How does an antibody grip a strand on which an acidic side chain sits beside a run of greasy ones? That is the problem posed by this site on the DUF1344 domain-containing protein of Pseudaminobacter manganicus, where backbone groups, charges and nonpolar surface lie close together. Every structure described here is a computed model, and every gain, loss or tie is a calculated estimate, not a measurement.

Target sequence: MVMSIPVSADTAEGTIRQIDLEALTMTLSDGRTYKLPGEINLDGLSVGMAVIVAYEEAGGENRITDMVFLDD

Starting antibody Fv: VH: QVQLQQSGAEVKKPGESLKISCKGSGYNFTKSAIGWVRQMPGKGLEWMGIIFIRDSDTRYSPSFQGQVTISADKSISTAYMQWSSLKASDTAMYYCARAFIRWSSYFGGYMGGGFDIWGQGTMVTVSS VL: DIQMTQSPSTLSASVGDRVTITCRASQSIRYYLAWYQQKPGKAPKLLIYQASYLQSGVPSRFSGSESGTEFTLTISSLQPDDFATYYCQQSFGTSYTFGQGTKLEIK

A model of the two together, with the target as the first chain:
């Protein structure tokens, strides 16, 4: 059986409510907290920004693997 | 209001050069990416290339690599497409469009997304 | 390069119909798929991004879905304003390929 990669699993849309620079996390308007990738440029992130994140659930964390920036 | 305003229609002869423009307003142009799309008369949309304005990272469709030059001047919020020597087969409508920016761990960098704002198009006619 | 195959090329339908247009990718593109509407003489307009997210200002009768490498655009109840040409576009990586288009015509 040839397995296809799921196209819609593990995504969320929301606005950034909080960024924790020490923990490298952000909380979206859905109330959930996501682990930021260490190599992303944090200067481009701000509270109130609309995003879509893709994430992997591992070890009790929601680790961001992709982030779409919807608004400035 | 977010807008992309393109330069006016062009009538040219084969062998002539051309530079067309796409000016962004109403948003932070530097934080955006601008894609270019060709539409030949009666045909579909063809992606030509994209430029990420902040660092001028420019990527071309294999079909258009070496055929055009994409550039930008962020001080005037303007992206450009340029031909050094037009051909009759370059006759088409050319659109610029703003792409969503995304970061991808899979590719280890920034990628484009869907094109949410489109310019009005620049018709280029190349004939003898 | 990633190829996007749209079907059908032309579709005739009546106001009120449920309409489905399909795009198939030549490889996995995850959810990096957009749908556009284009009317004659006009620039394309984004309808759906990331396979299933509705762009602001687009009527809720439009929806997008995916299964593996097949993506569908659905119009739940066709309106007169919906007769146009529709394109899909993948944005998985460093190229951003369009499908060849589907012309939706009034029956």
């Amino acid at each position: 059986m040839v397995m296809s990669i799921p196209v819609s699993a593990d995504t969320a849309e929301g606005t950034i409510r909080q960024i924790d620079l020490e923990a490298l996390t952000m909380t979206l308007s859905d109330g959930r907290t996501y682990k930021l990738p260490g190599e992303i440029n944090l200067d481009g992130l701000s509270v109130g920004m609309a995003v879509i994140v893709a994430y992997e659930e591992a070890g009790g964390e929601n680790r961001i693997t992709d982030m779409v920036f919807l608004d400035d | 209001q977010v807008q992309l305003q393109q330069s006016g229609a062009e009538v040219k002869k084969p062998g002539e050069s051309l530079k067309i423009s796409c000016k962004g307003s109403g948003y932070n142009f530097t934080k955006s990416a601008i894609g270019w799309v060709r539409q030949m008369p009666g045909k579909g949309l063809e992606w030509m290339g994209i430029i990420f304005i902040r660092d001028s990272d420019t990527r071309y469709s294999p079909s258009f690599q070496g055929q055009v030059t994409i550039s930008a001047d962020k001080s005037i919020s303007t992206a450009y497409m340029q031909w050094s020597s037009l051909k009759a087969s370059d006759t088409a409508m050319y659109y610029c469009a703003r792409a969503f920016i995304r970061w991808s761990s899979y590719f280890g960098g920034y990628m484009g997304g869907g094109f949410d704002i489109w310019g009005q198009g620049t018709m280029v006619t190349v004939s003898s | 390069d990633i190829q996007m195959t749209q079907s059908p090329s032309t579709l005739s339908a009546s106001v009120g119909d449920r309409v489905t247009i399909t795009c198939r990718a030549s490889q996995s593109i995850r959810y990096y798929l957009a749908w556009y509407q284009q009317k004659p003489g006009k620039a394309p307009k984004l309808l759906i991004y990331q396979a299933s997210y509705l762009q602001s200002g687009v009527p809720s009768r439009f929806s997008g879905s995916e299964s593996g490498t097949e993506f569908t655009l659905t119009i739940s109840s066709l309106q007169p304003d919906d007769f146009a040409t529709y394109y899909c576009q993948q944005s998985f990586g460093t190229s951003y390929t369009f499908g060849q288009g589907t012309k939706l015509e009034i029956k």

Binder residues are marked HC (heavy chain) or LC (light chain) and are numbered sequentially along each chain. In the starting model, CDR-H3 forms backbone hydrogen bonds with target Thr65, Met67 and Phe69, while HC Trp103 lies against target Pro37, Glu39 and Ile40. The light chain covers a neighbouring surface that includes target Val7, Thr11 and Ile52. Each mutant is built on the running best, initially this design, and compared with it.

## Mutant 1

What happens when HC S104P, LC S28N and LC Y53D are made together?

Predicted affinity falls sharply. In the starting design, LC Tyr53 in CDR-L2 hydrogen-bonds to target Thr11 and rests against Glu13 and Ile52. HC Ser104 only grazes target Thr65 and Asp66, as LC Ser28 does target Ile5. The mutant has no reliable modelled pose. An aspartate near target Glu13 could be repelled, and proline could distort CDR-H3, but their effects cannot be separated here.

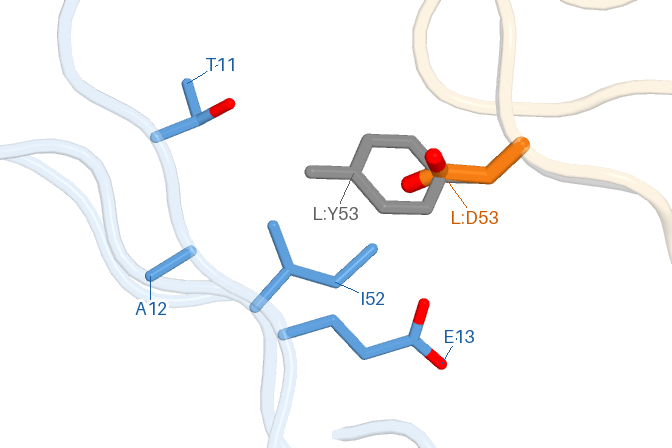
LC Y53D is overlaid on the earlier pose near target Thr11, Glu13 and Ile52, with the old side chain gray, the new one orange and the target's residues blue. These views use one predicted model apiece and draw its polar contacts as dashes; the text counts only contacts that most of the models share.

## Mutant 2

How does the combination of HC I101N, HC S104D and LC Y49R fare?

It underperforms the starting design in silico. HC Ile101 normally pairs its backbone with target Phe69 and leans on that residue, while the framework residue LC Tyr49 covers target Ile52 and Leu70. The polar replacements may suit those nonpolar partners poorly, and the new aspartate would lie near target Asp66. Without a trustworthy pose, each remains only a possible cause.

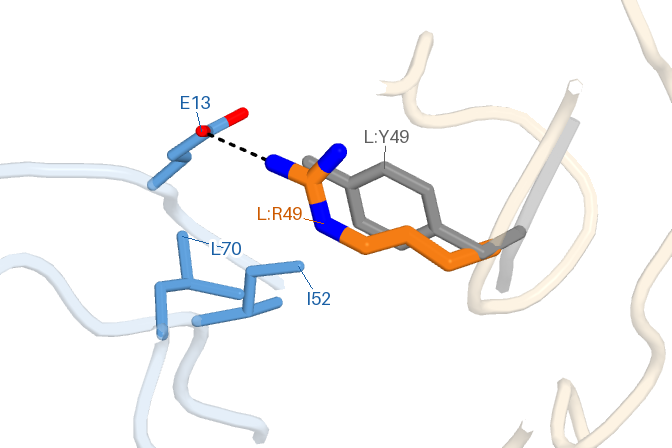
LC Y49R is shown with target Glu13, Ile52 and Leu70.

## Mutant 3

What does LC Y53V do on its own?

Computed binding goes down. Valine is hydrophobic, but it lacks both the hydroxyl and the reach of the tyrosine that touches target Thr11, Glu13 and Ile52. Losing those contacts is a plausible cause, although the mutant cannot be placed on the target with confidence.

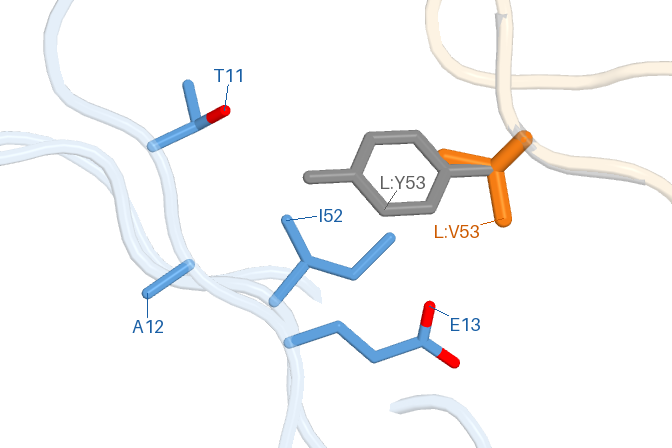
LC Y53V is laid onto the earlier pose beside target Thr11, Glu13 and Ile52.

## Mutant 4

What is the effect of HC S104D alone?

This mutant scores far below the starting design. The small, neutral serine sits at the edge of target Thr65 and Asp66, so a carboxylate here may repel that aspartate; no dependable pose confirms it. The loss is larger than in mutant 2, which contains the same change, a reminder that the effect of a change may depend on its companions.

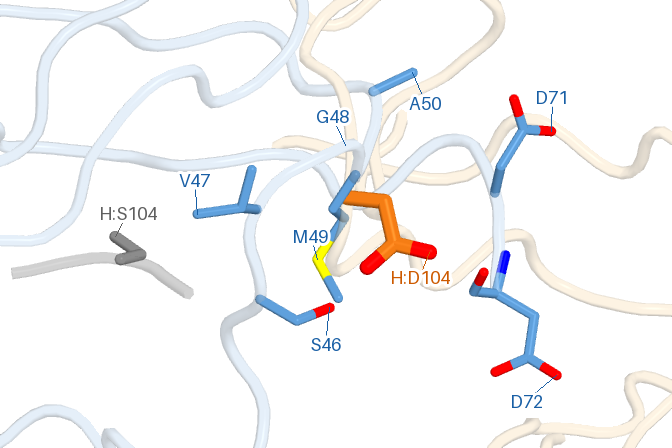
HC S104D is superimposed on the earlier pose, with target Ser46 to Ala50, Asp71 and Asp72 drawn.

## Mutant 5

How does the design respond to HC I101K?

Predicted affinity is about unchanged, and the starting design remains the running best. Lysine gives up the side-chain contact with target Phe69 but keeps the backbone hydrogen bond to it. This suggests that the main chain does much of the work at this position.

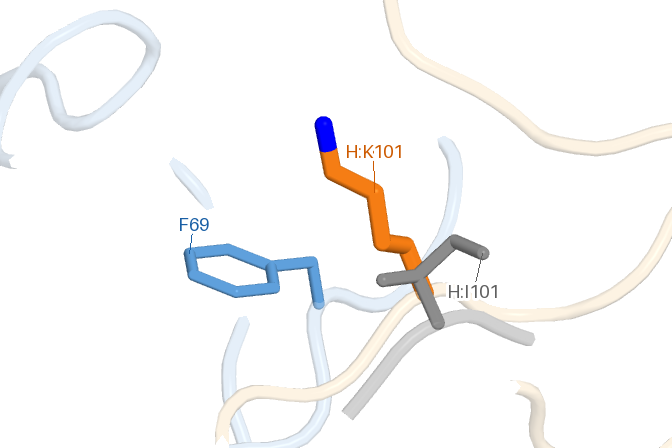
HC I101K is shown beside target Phe69.

## Mutant 6

What follows from HC R102Y, in CDR-H3?

Predicted affinity rises, and this mutant becomes the running best. The arginine forms a salt bridge with target Asp66 and lies against Val68; tyrosine keeps only the Val68 contact. Elsewhere, HC Tyr106 gains a hydrogen bond to target Glu56 and settles against Thr65 and Asp66, while LC Tyr31 leaves target Thr11 and Ala54 and LC Tyr49 leaves target Ile52. An aromatic ring beside valine, together with the new loop contacts, apparently outweighs the lost charge pair.

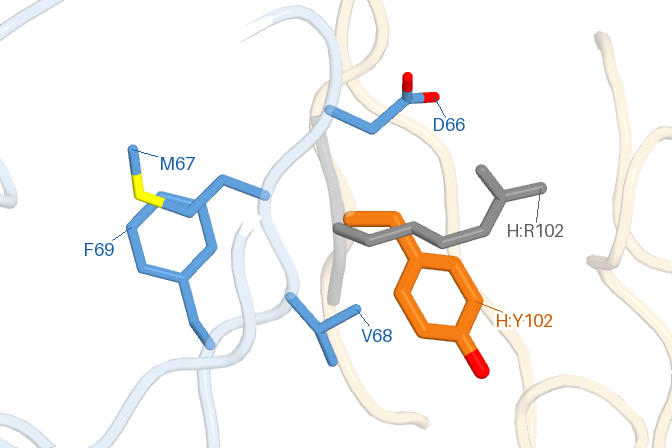
HC R102Y is shown with target Asp66, Met67, Val68 and Phe69.

## Mutant 7

With HC Tyr102 carried forward, what does HC Y110D do?

Computed binding goes down steeply. In the running best, this CDR-H3 tyrosine hydrogen-bonds to the backbone of target Asn41 and nestles against Asn41 and Phe69. Aspartate holds no lasting contact, and the antibody shifts on the target. A short, charged side chain probably cannot replace either the ring or its hydrogen-bond donor.

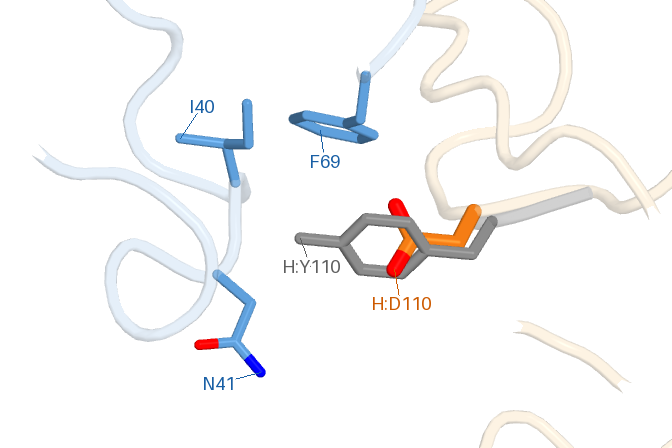
HC Y110D is shown near target Ile40, Asn41 and Phe69.

## Mutant 8

And what of HC Y110F at the same position?

This change is expected to reduce affinity. Phenylalanine still meets target Phe69, but both the hydrogen bond and the packing with Asn41 disappear. Since the loss is smaller than with aspartate, the ring and the hydroxyl each seem to contribute.

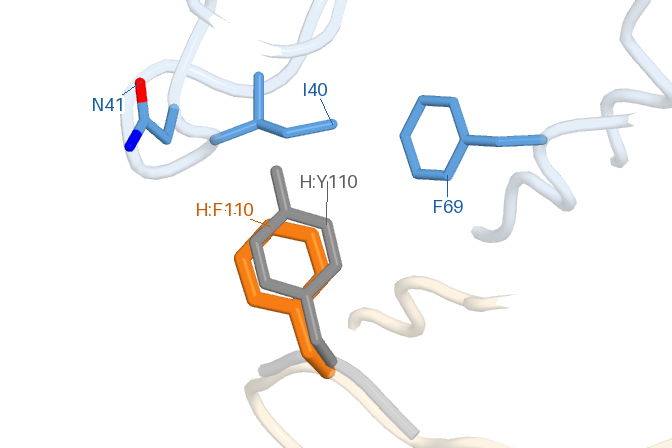
HC Y110F appears with target Ile40, Asn41 and Phe69.

## Mutant 9

How does LC Y32W, in CDR-L1, compare with the running best?

It underperforms by a wide margin in silico. LC Tyr32 hydrogen-bonds to target Asp66, a good match between a hydroxyl and a carboxylate. Tryptophan is bulkier and carries its donor in a different place, so it may lose that bond or crowd the interface. Its pose is too uncertain to tell which.

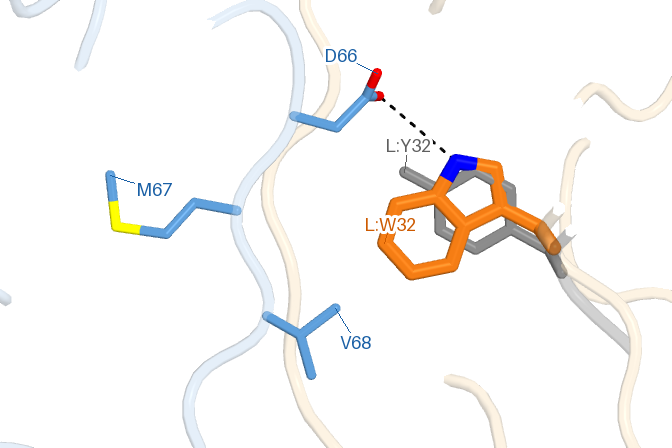
LC Y32W is shown with target Asp66, Met67 and Val68.

## Mutant 10

What comes of combining HC M111R, HC G114A and LC Y53F?

Predicted affinity falls a long way. Neither CDR-H3 position touches the target steadily before or after, and LC Phe53 keeps the tyrosine's contact with target Ile52. The differences lie elsewhere: HC Tyr106 loses its hydrogen bond to target Glu56 and its contact with Thr65, while LC Tyr31 gains contact with target Ile5 and a hydrogen bond to Asp66. An indirect effect on CDR-H3 is possible, but no single change can be blamed.

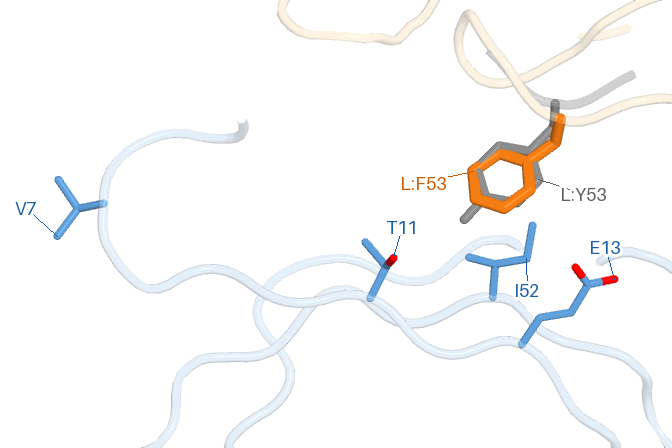
LC Y53F is shown among target Val7, Thr11, Glu13 and Ile52.

## Mutant 11

Where do the CDR-L2 changes LC S52H, LC Y53R and LC Q55K leave the design?

The mutant outperforms the running best in silico and replaces it, so all three changes are carried forward. LC Ser52 only brushes target Ile5, whereas histidine rests on Val7. LC Arg53 preserves the contact with target Ile52, presumably through its long aliphatic stem, and LC position 55 makes no steady contact as either residue. The added packing may help, as may positive charge near an acidic target, but the credit belongs to the set.

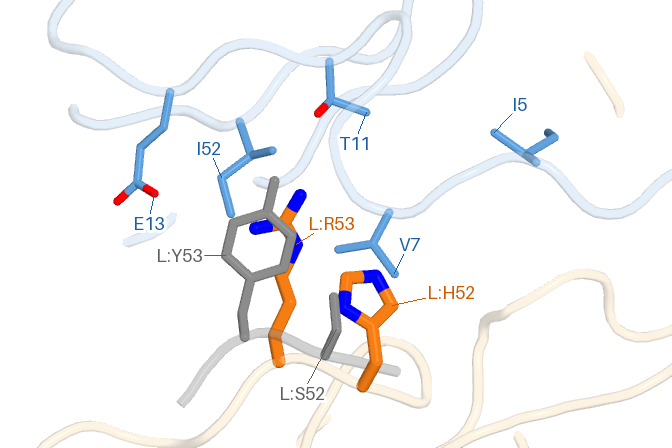
LC Y53R and LC S52H are shown with target Ile5, Val7, Thr11, Glu13 and Ile52.

## Mutant 12

On this new background, what does HC I101R do?

It scores below the running best. Arginine retains the backbone bond and packing with target Phe69 and adds a hydrogen bond to the backbone of Gly44, while HC Phe100 gains contact with target Val68. These contacts do not explain the loss, and they show that an extra interaction need not raise predicted affinity.

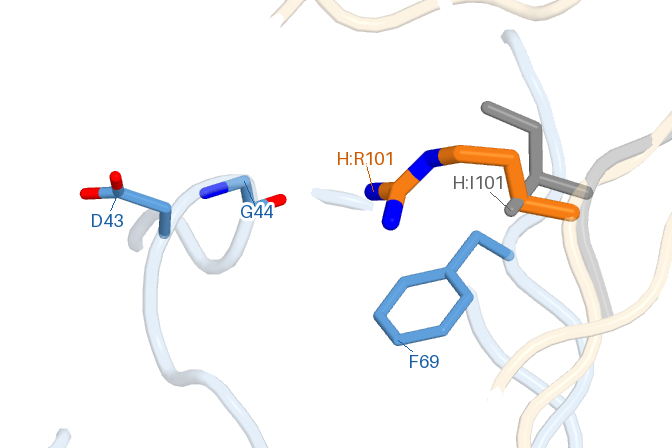
HC I101R is shown near target Asp43, Gly44 and Phe69.

## Mutant 13

What happens with HC M111R by itself?

Computed binding goes down. Neither methionine nor arginine has a persistent contact with the target, so the interface offers no direct explanation. Methionine may help to hold the long CDR-H3 in shape.

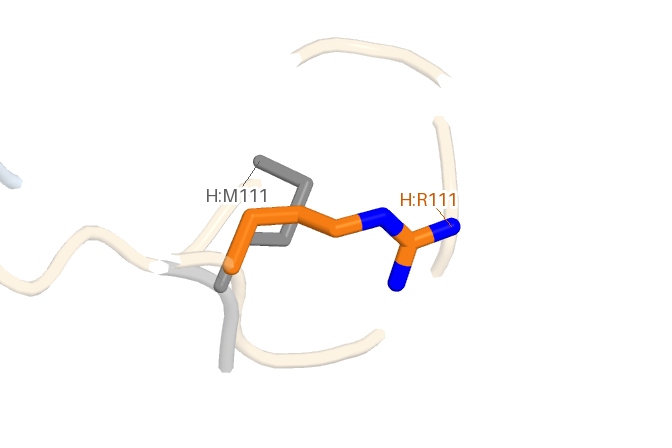
HC M111R is shown with no target residue close enough to draw.

## Mutant 14

How do HC I101R and HC M111R behave together with LC F92Y?

The trio is expected to reduce affinity. HC Arg101 keeps the isoleucine's interactions with target Phe69, while HC position 111 and LC position 92, in CDR-L3, remain without steady target contacts. The result agrees with the separate losses for the two arginines and leaves the effect of LC F92Y unknown.

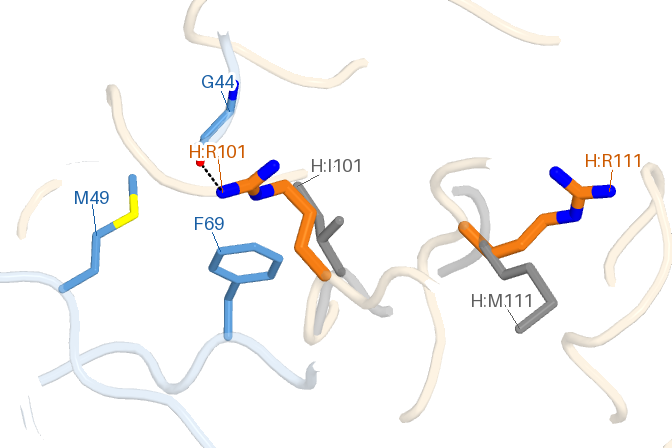
HC I101R and HC M111R are shown with target Gly44, Met49 and Phe69.

## Mutant 15

What is the result of HC F107G, in CDR-H3?

Predicted affinity falls. Neither residue engages the target consistently, and the mutant even gains a salt bridge between LC Arg53 and target Glu13, so the contacts leave the loss unexplained. Replacing a large ring with glycine may make the loop too flexible.

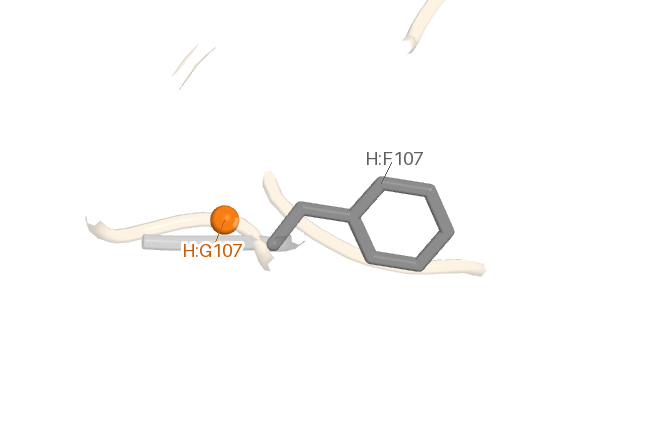
HC F107G is shown with no target residue within drawing range.

## What this target wants

The best design overall is mutant 11, which carries HC R102Y, LC S52H, LC Y53R and LC Q55K. It scores far above the start in silico, and its interface is predicted with moderate confidence.

Final sequence: VH: QVQLQQSGAEVKKPGESLKISCKGSGYNFTKSAIGWVRQMPGKGLEWMGIIFIRDSDTRYSPSFQGQVTISADKSISTAYMQWSSLKASDTAMYYCARAFIYWSSYFGGYMGGGFDIWGQGTMVTVSS VL: DIQMTQSPSTLSASVGDRVTITCRASQSIRYYLAWYQQKPGKAPKLLIYQAHRLKSGVPSRFSGSESGTEFTLTISSLQPDDFATYYCQQSFGTSYTFGQGTKLEIK

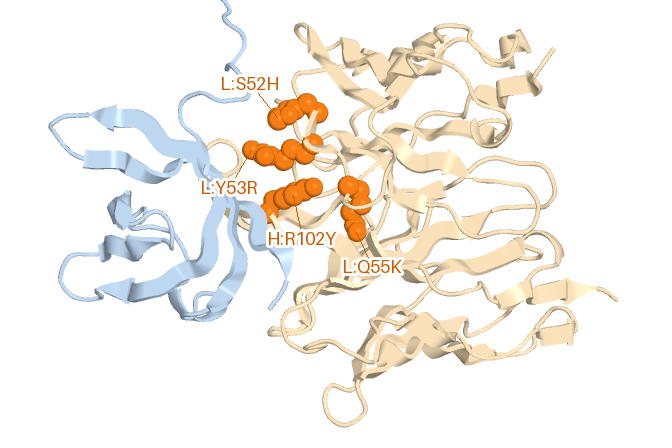
The whole final complex shows the target in pale blue, the binder in pale orange and the side chains that differ from the start as orange spheres.

The predictions favor a CDR-H3 whose backbone, at HC Ile101, Trp103 and Ser105, pairs with target Phe69, Met67 and Thr65. Aromatic side chains surround this pairing: HC Phe100 on target Leu70, HC Tyr102 on target Val68, and HC Trp103 on target Pro37, Glu39 and Ile40, although HC positions 100, 103 and 105 are never varied. HC position 110 does best with tyrosine, which offers a ring to target Phe69 and a hydroxyl to the Asn41 backbone.

Around target Asp66, the favored design supplies hydrogen bonds from HC Ser104 and LC Tyr32 and a salt bridge from LC Arg30. In CDR-L2, it places LC His52 on target Val7 and the long LC Arg53 on target Ile52, a pair supported only in combination with LC Lys55.

The predictions disfavor aspartate at HC 104 or 110, tryptophan at LC 32, valine at LC 53, and arginine at HC 101, even though lysine is tolerated there in the starting design. They also favor keeping HC Phe107 and Met111, which appear to matter despite making no steady contact with the target.